A binder for this site on a VRR-NUC domain-containing protein has to cover nonpolar side chains that lie among charged ones. Its helices and short strand offer methionine, valine and tyrosine for burial, but neighbouring acids and bases are costly to strip of water unless they find new partners. The binder here is a nanobody, altered by one or a few substitutions at a time, with each variant made from the running best and compared with it.

Target sequence: MDEESRIERHLRVSVKKMGGMAVKFTSPGLDGVPDRIVLLPGRKIAFVELKAPGKKPRPLQEKRMRQLMSLGFPVYVIDGVEQIGGVLDEICAT

Starting nanobody: QVQLVESGGGLVQAGGSLRLSCAASGSLSIIQTMGWYRQAPGKQRELVAAIFQRGSIHYADSVKGRFTLSRDNAKNTVYLQMNSLKPEDTAVYYCNVNTLRRYWGQGTQVTVSS

Residues are numbered sequentially along each chain, without an antibody numbering scheme. Every structure, and every gain, loss or tie in binding, is a computational estimate and has not been measured.

## Variant 1: L100F

In the binder's CDR3 loop, L100 rests against target E62, M65, R66, M69 and V77. With L100F in place, the nanobody is predicted to bind better. Phenylalanine keeps these neighbours and also reaches target P57, so broader nonpolar coverage may account for the gain in this setting. L100F is carried forward.

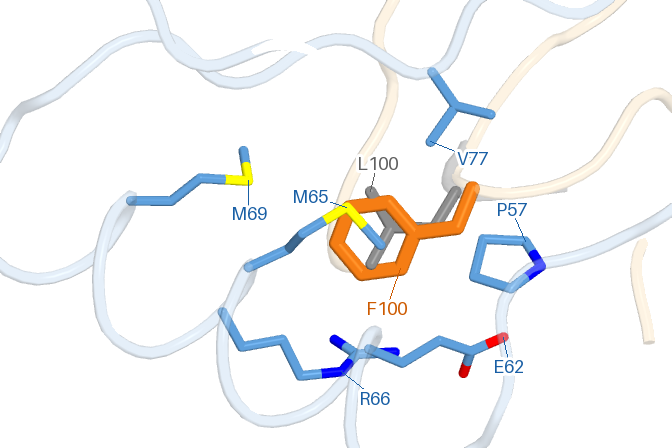
L100F beside target P57, E62, M65, R66, M69 and V77, with the old side chain gray, the new one orange and target residues blue. Only one of the repeated predictions is pictured each time, with dashes for its possible hydrogen bonds; only those that persist from model to model count as bonds in the text.

## Variant 2: S56T and N98F

Binder S56, in CDR2, hydrogen-bonds to target E90, while N98, in CDR3, only grazes target Q83. Predicted affinity after S56T and N98F stands above that of the running best. T56 keeps the hydrogen bond and adds packing against E90, and F98 lies across target V77, D79 and Q83. Either could help by burying more surface, although binder F100 loses target R66 and M69. Both substitutions are kept.

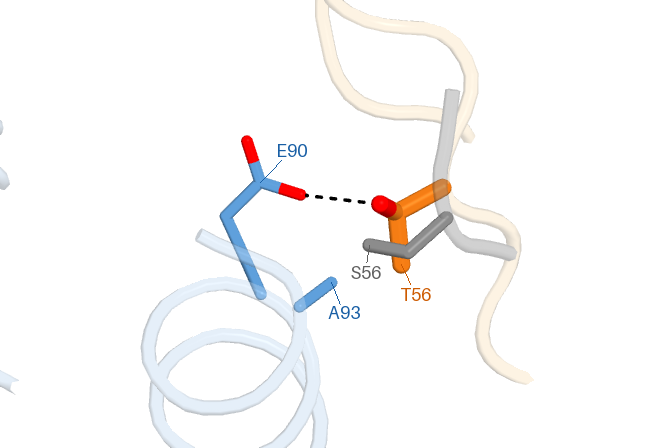
S56T near target E90 and A93.

## Variant 3: Q32I and R101A

Binder Q32, in CDR1, touches target Y76 and hydrogen-bonds to the backbone of V77. Binder R101, in CDR3, lies against target K56 despite their like charges. Together, Q32I and R101A lower the computed affinity. I32 contacts Y76 and V77 but cannot make the side-chain hydrogen bond, and A101 still meets K56. The missing bond is a plausible cost, though the two effects cannot be separated.

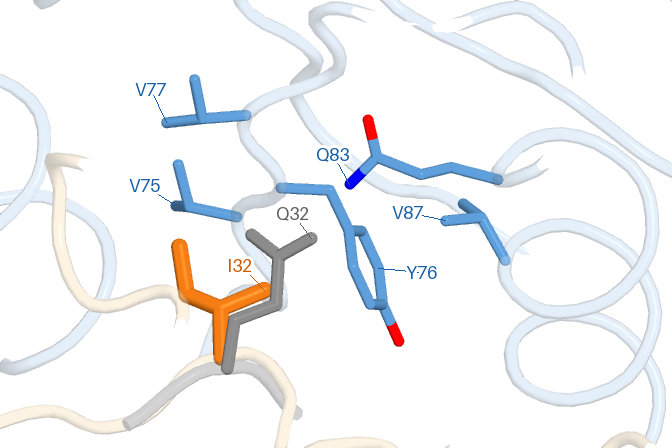
Q32I among target V75, Y76, V77, Q83 and V87.

## Variant 4: S29W and I30V

In CDR1, binder S29 brushes target R66, and I30 contacts both R66 and M69. Modelled binding worsens with S29W and I30V. W29 settles against R66, while the shorter V30 retains only M69. Elsewhere, binder H58 and R102 lose hydrogen bonds to target D89 and Q83, which may outweigh whatever the tryptophan adds.

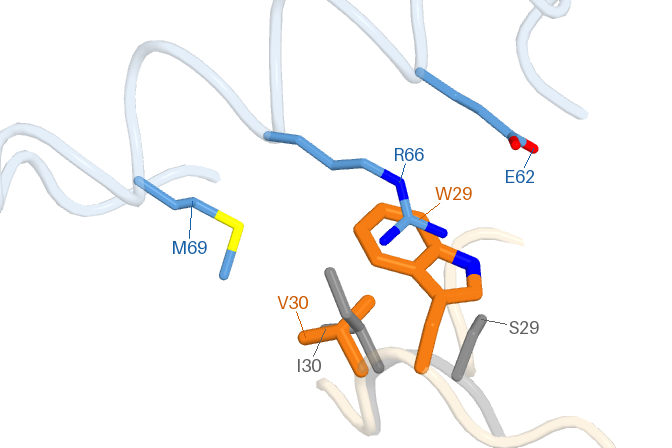
I30V and S29W beside target E62, R66 and M69.

## Variant 5: R101L

On its own, R101L removes the positive charge that the binder holds against target K56. In silico, affinity declines relative to the running best. L101 still touches K56, but binder F52 loses target Y76 and F98 loses target Q83. Relieving the apparent repulsion brings no net benefit, perhaps because arginine helps position the loop; the local contacts do not explain the loss.

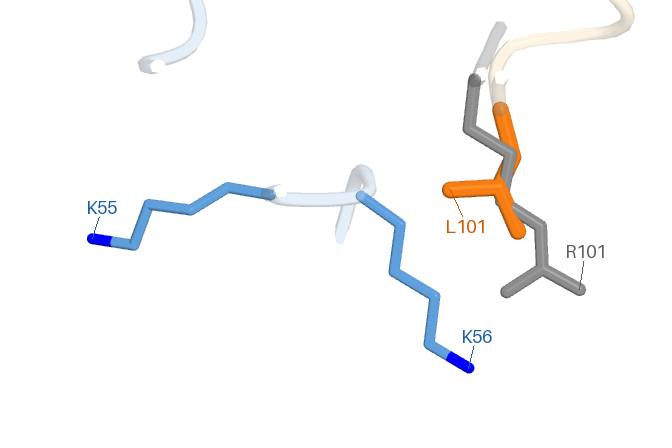
R101L next to target K55 and K56.

## Variant 6: F52L, F100D and R102M

Binder F52, in CDR2, covers target Y76, G86, V87 and E90, and F100 now contacts target P57, M65 and V77. Binder R102 forms salt bridges with target D79 and E82 and a hydrogen bond with Q83. With F52L, F100D and R102M, the nanobody is predicted to bind far worse, and no reliable bound arrangement emerges. Shrinking one nonpolar side chain, charging another and removing the salt bridges could each contribute.

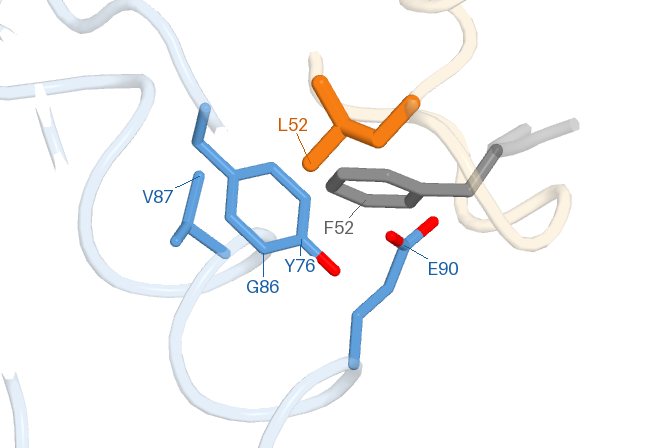
F52L with target Y76, G86, V87 and E90.

## Variant 7: S29R, R54K and F98R

Binder S29 is at the fringe of target R66, R54 touches target T94, and F98 spans target V77, D79 and Q83. Predicted affinity after S29R, R54K and F98R is about level with that of the running best. R29 finds no lasting partner, K54 keeps T94, and R98 retains V77 while forming a salt bridge with D79. That charge pair may compensate for the lost ring. The substitutions are not adopted.

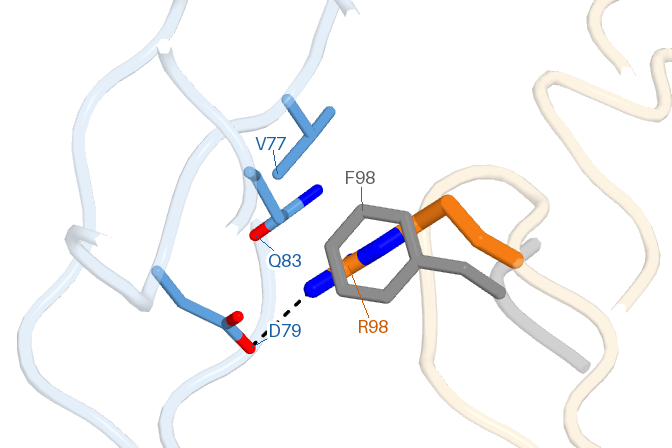
F98R beside target V77, D79 and Q83.

## Variant 8: I30L, F52W and R101F

Binder I30 contacts target R66 and M69, F52 covers target Y76, G86, V87 and E90, and R101 adjoins target K56. The combination of I30L, F52W and R101F weakens computed binding. L30 keeps the same partners, W52 exchanges Y76 for target Q83, and F101 spreads over target G54, K55 and K56. The bulkier ring at 52 may fit poorly, but replacing R101 was already unfavourable with leucine.

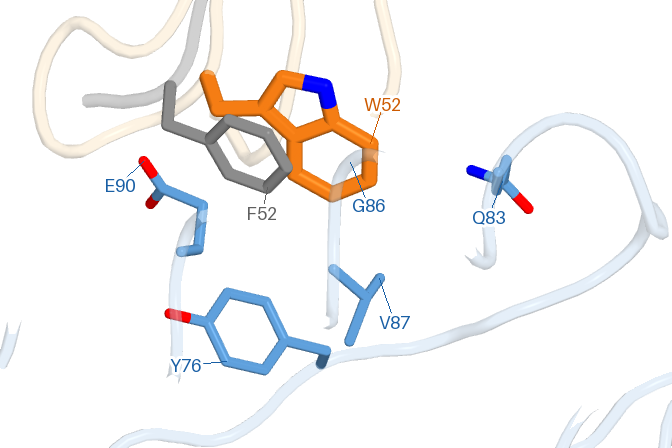
F52W among target Y76, Q83, G86, V87 and E90.

## Variant 9: T56V, F100I and R101K

Binder T56 hydrogen-bonds to target E90, F100 meets target P57, M65 and V77, and R101 sits by target K56. Modelled binding worsens sharply with T56V, F100I and R101K. V56 touches target D89 and E90 without the hydrogen bond, and K101 preserves the like-charge pairing. I100 gives up all three nonpolar partners and reaches only target E62. Its branched side chain may sit awkwardly here, though no single substitution can be blamed.

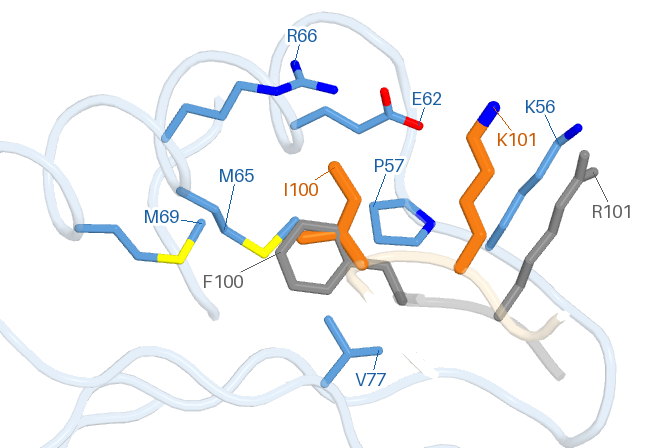
F100I and R101K near target K56, P57, E62, M65, R66, M69 and V77.

## Variant 10: F100G

F100G strips away the binder ring that contacts target P57, M65 and V77. In silico, affinity is roughly on par with the running best. G100 merely skims target K55, K56, P57 and V77, while binder Q53 gains a hydrogen bond to the backbone of target V75 and contact with Y76. Such adjustments may offset the loss, so the ring appears dispensable in this background. The running best keeps F100.

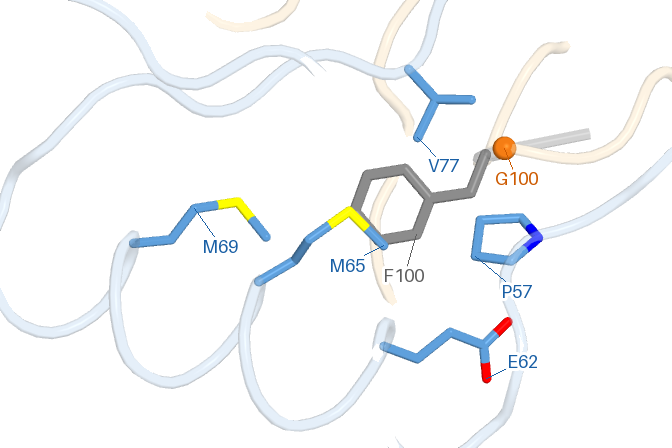
F100G beside target P57, E62, M65, M69 and V77.

## Variant 11: I30D, Q53M and T56L

Binder I30 lies against target R66 and M69, Q53 has no persistent partner, and T56 hydrogen-bonds to target E90. With I30D, Q53M and T56L, the nanobody is expected to bind better. D30 forms a salt bridge with R66, L56 lies along target D89 and E90, and M53 makes no stable contact. Binder F100 also regains R66 and M69. Charge pairing and added packing are both candidate explanations, and all three substitutions are carried forward.

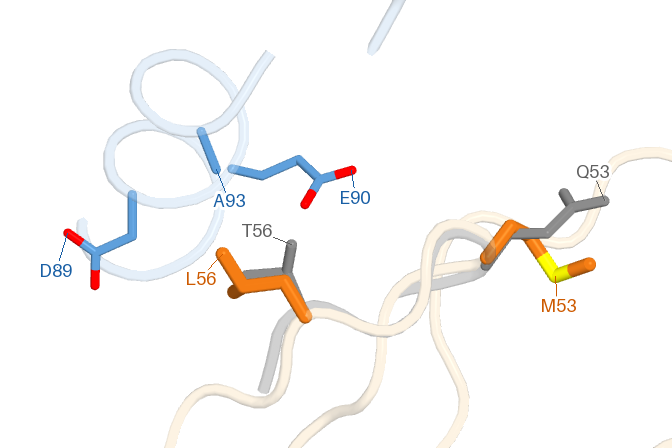
T56L and Q53M near target D89, E90 and A93.

## Variant 12: Q32V

Q32V replaces the binder glutamine that touches target Y76 and hydrogen-bonds to the backbone of V77. Predicted affinity falls below that of the running best. V32 keeps Y76 but loses the bond, and a new salt bridge between binder R101 and target E62 does not make up the difference. Taken with Q32I, this suggests that the strand's exposed backbone needs a polar partner.

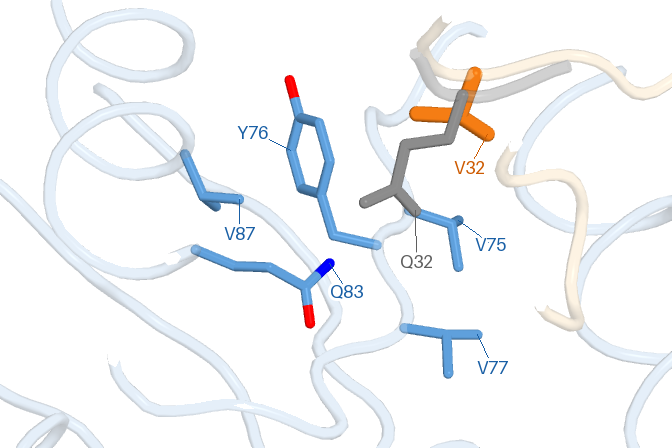
Q32V among target V75, Y76, V77, Q83 and V87.

## Variant 13: D30N

D30N neutralizes the binder aspartate paired with target R66. Computed binding is essentially unchanged. N30 makes only glancing contact with target R66 and M69, so the salt bridge seems to contribute little overall, perhaps because burying the charges costs about as much as pairing them returns. D30 stays.

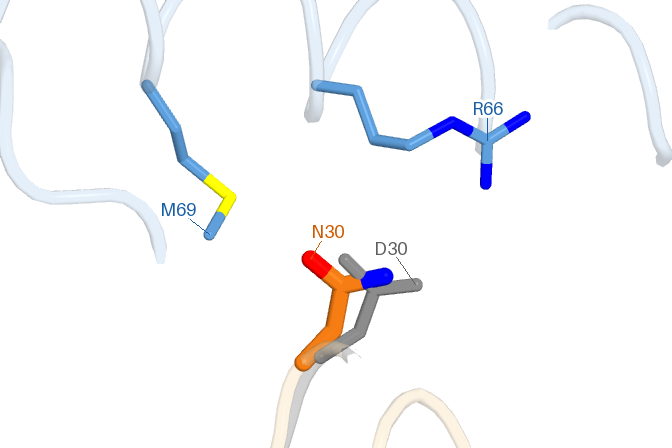
D30N beside target R66 and M69.

## Variant 14: F52D

F52D puts a carboxylate in place of the binder ring covering target Y76, G86, V87 and E90. Modelled binding deteriorates greatly, and the variant cannot be placed on the target with confidence. Aspartate would presumably leave the nonpolar surface uncovered while bringing a negative charge close to E90.

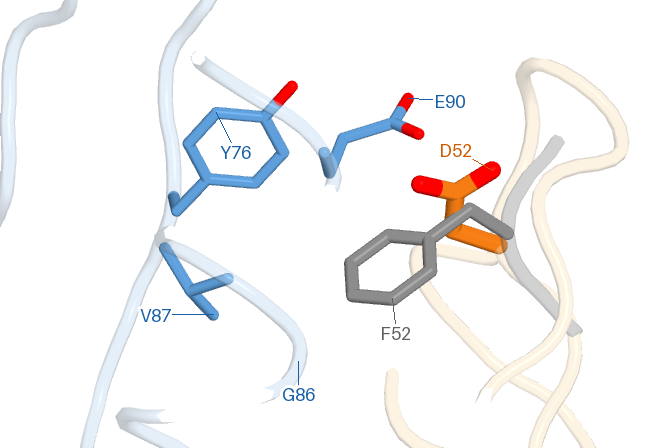
F52D laid onto the earlier design's pose, with target Y76, G86, V87 and E90.

## Variant 15: L56A

L56A shortens the binder side chain lying along target D89 and E90. In silico, affinity drops relative to the running best. A56 scarcely reaches E90 and loses D89. Leucine therefore probably supplies useful packing against the carbon portions of these acidic residues, which supports a role for T56L in the earlier gain.

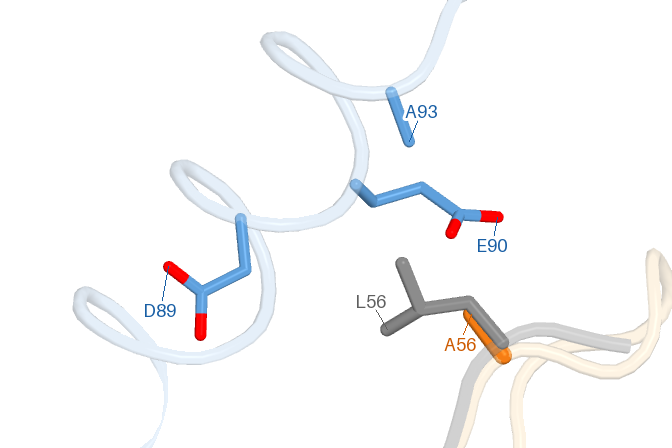
L56A near target D89, E90 and A93.

## Variant 16: D30Q and F52W

Binder D30 pairs with target R66, and F52 covers target Y76, G86, V87 and E90. With D30Q and F52W, the nanobody is predicted to bind less well. Q30 touches target M69 instead. W52 keeps the same partners, but binder R54 loses its salt bridge to E90, and H58 loses target G86 and D89. Since D30N was tolerated, crowding of CDR2 by tryptophan is a reasonable suspect, though it is not isolated.

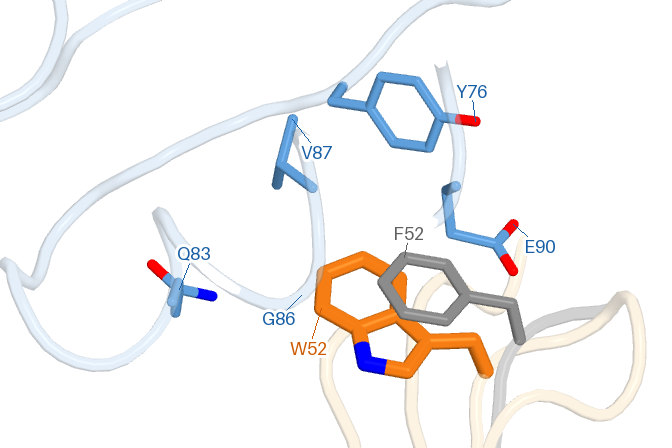
F52W with target Y76, Q83, G86, V87 and E90.

## Variant 17: F98Y and F100R

Binder F98 spans target V77, D79 and Q83, while F100 contacts target P57, E62, M65, R66, M69 and V77. Predicted affinity after F98Y and F100R is lower than that of the running best. Y98 preserves its contacts, but R100 retains only P57, and binder D30 no longer packs against R66. Given that glycine was tolerated earlier, a bulky charge near the methionines and R66 may matter more than the missing ring; the added hydroxyl could also contribute.

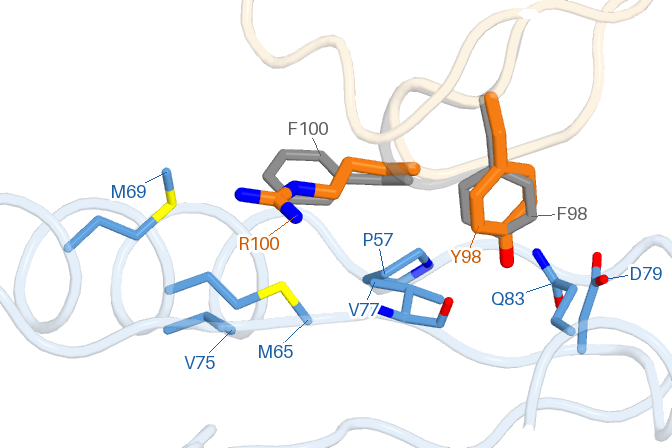
F100R and F98Y among target P57, M65, M69, V75, V77, D79 and Q83.

## Variant 18: F52L

F52L, now alone, exchanges the binder ring over target Y76, G86, V87 and E90 for a smaller aliphatic group. Computed binding weakens. L52 loses Y76, and binder R54 and H58 lose their salt bridge to E90 and hydrogen bond to target D89, respectively. Leucine seems to preserve the nonpolar character of the position without matching its shape.

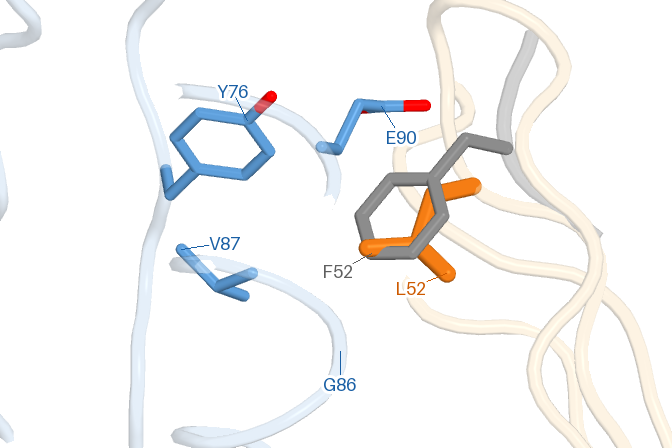
F52L beside target Y76, G86, V87 and E90.

## What the target asks of a binder

The best design overall is variant 11, which carries I30D, Q53M, S56L, N98F and L100F relative to the start. It is predicted to bind far better than the starting nanobody, with a confidently modelled interface.

Final sequence: QVQLVESGGGLVQAGGSLRLSCAASGSLSDIQTMGWYRQAPGKQRELVAAIFMRGLIHYADSVKGRFTLSRDNAKNTVYLQMNSLKPEDTAVYYCNVFTFRRYWGQGTQVTVSS

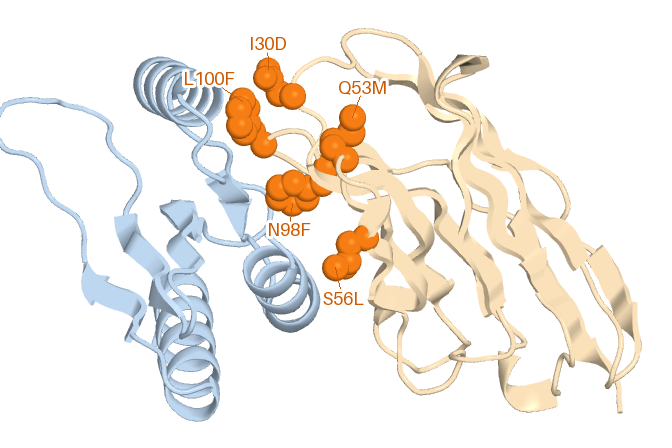
The final complex, with the target pale blue, the binder pale orange and side chains that differ from the start as orange spheres.

The predictions favor phenylalanine at binder position 52, over target Y76, G86 and V87, and glutamine at 32, bonded to the backbone of target V77. They favor leucine over alanine at 56, along target D89 and E90, and arginine at 101 despite nearby target K56. Phenylalanine outperforms leucine at 100, although glycine is tolerated there. Position 30 accepts aspartate or asparagine, and 98 takes phenylalanine or, alongside other changes, arginine.

The target's acids are met by binder R102 at D79 and E82, R54 at E90, H58 at D89, and framework Y37 and L47 at E82, though none of these binder residues was varied alone. The predictions argue most strongly against an acid at 52. They also disfavor leucine at 52 or 101 and aliphatic side chains at 32, and, on evidence from combinations only, tryptophan at 52 and charged or β-branched residues at 100.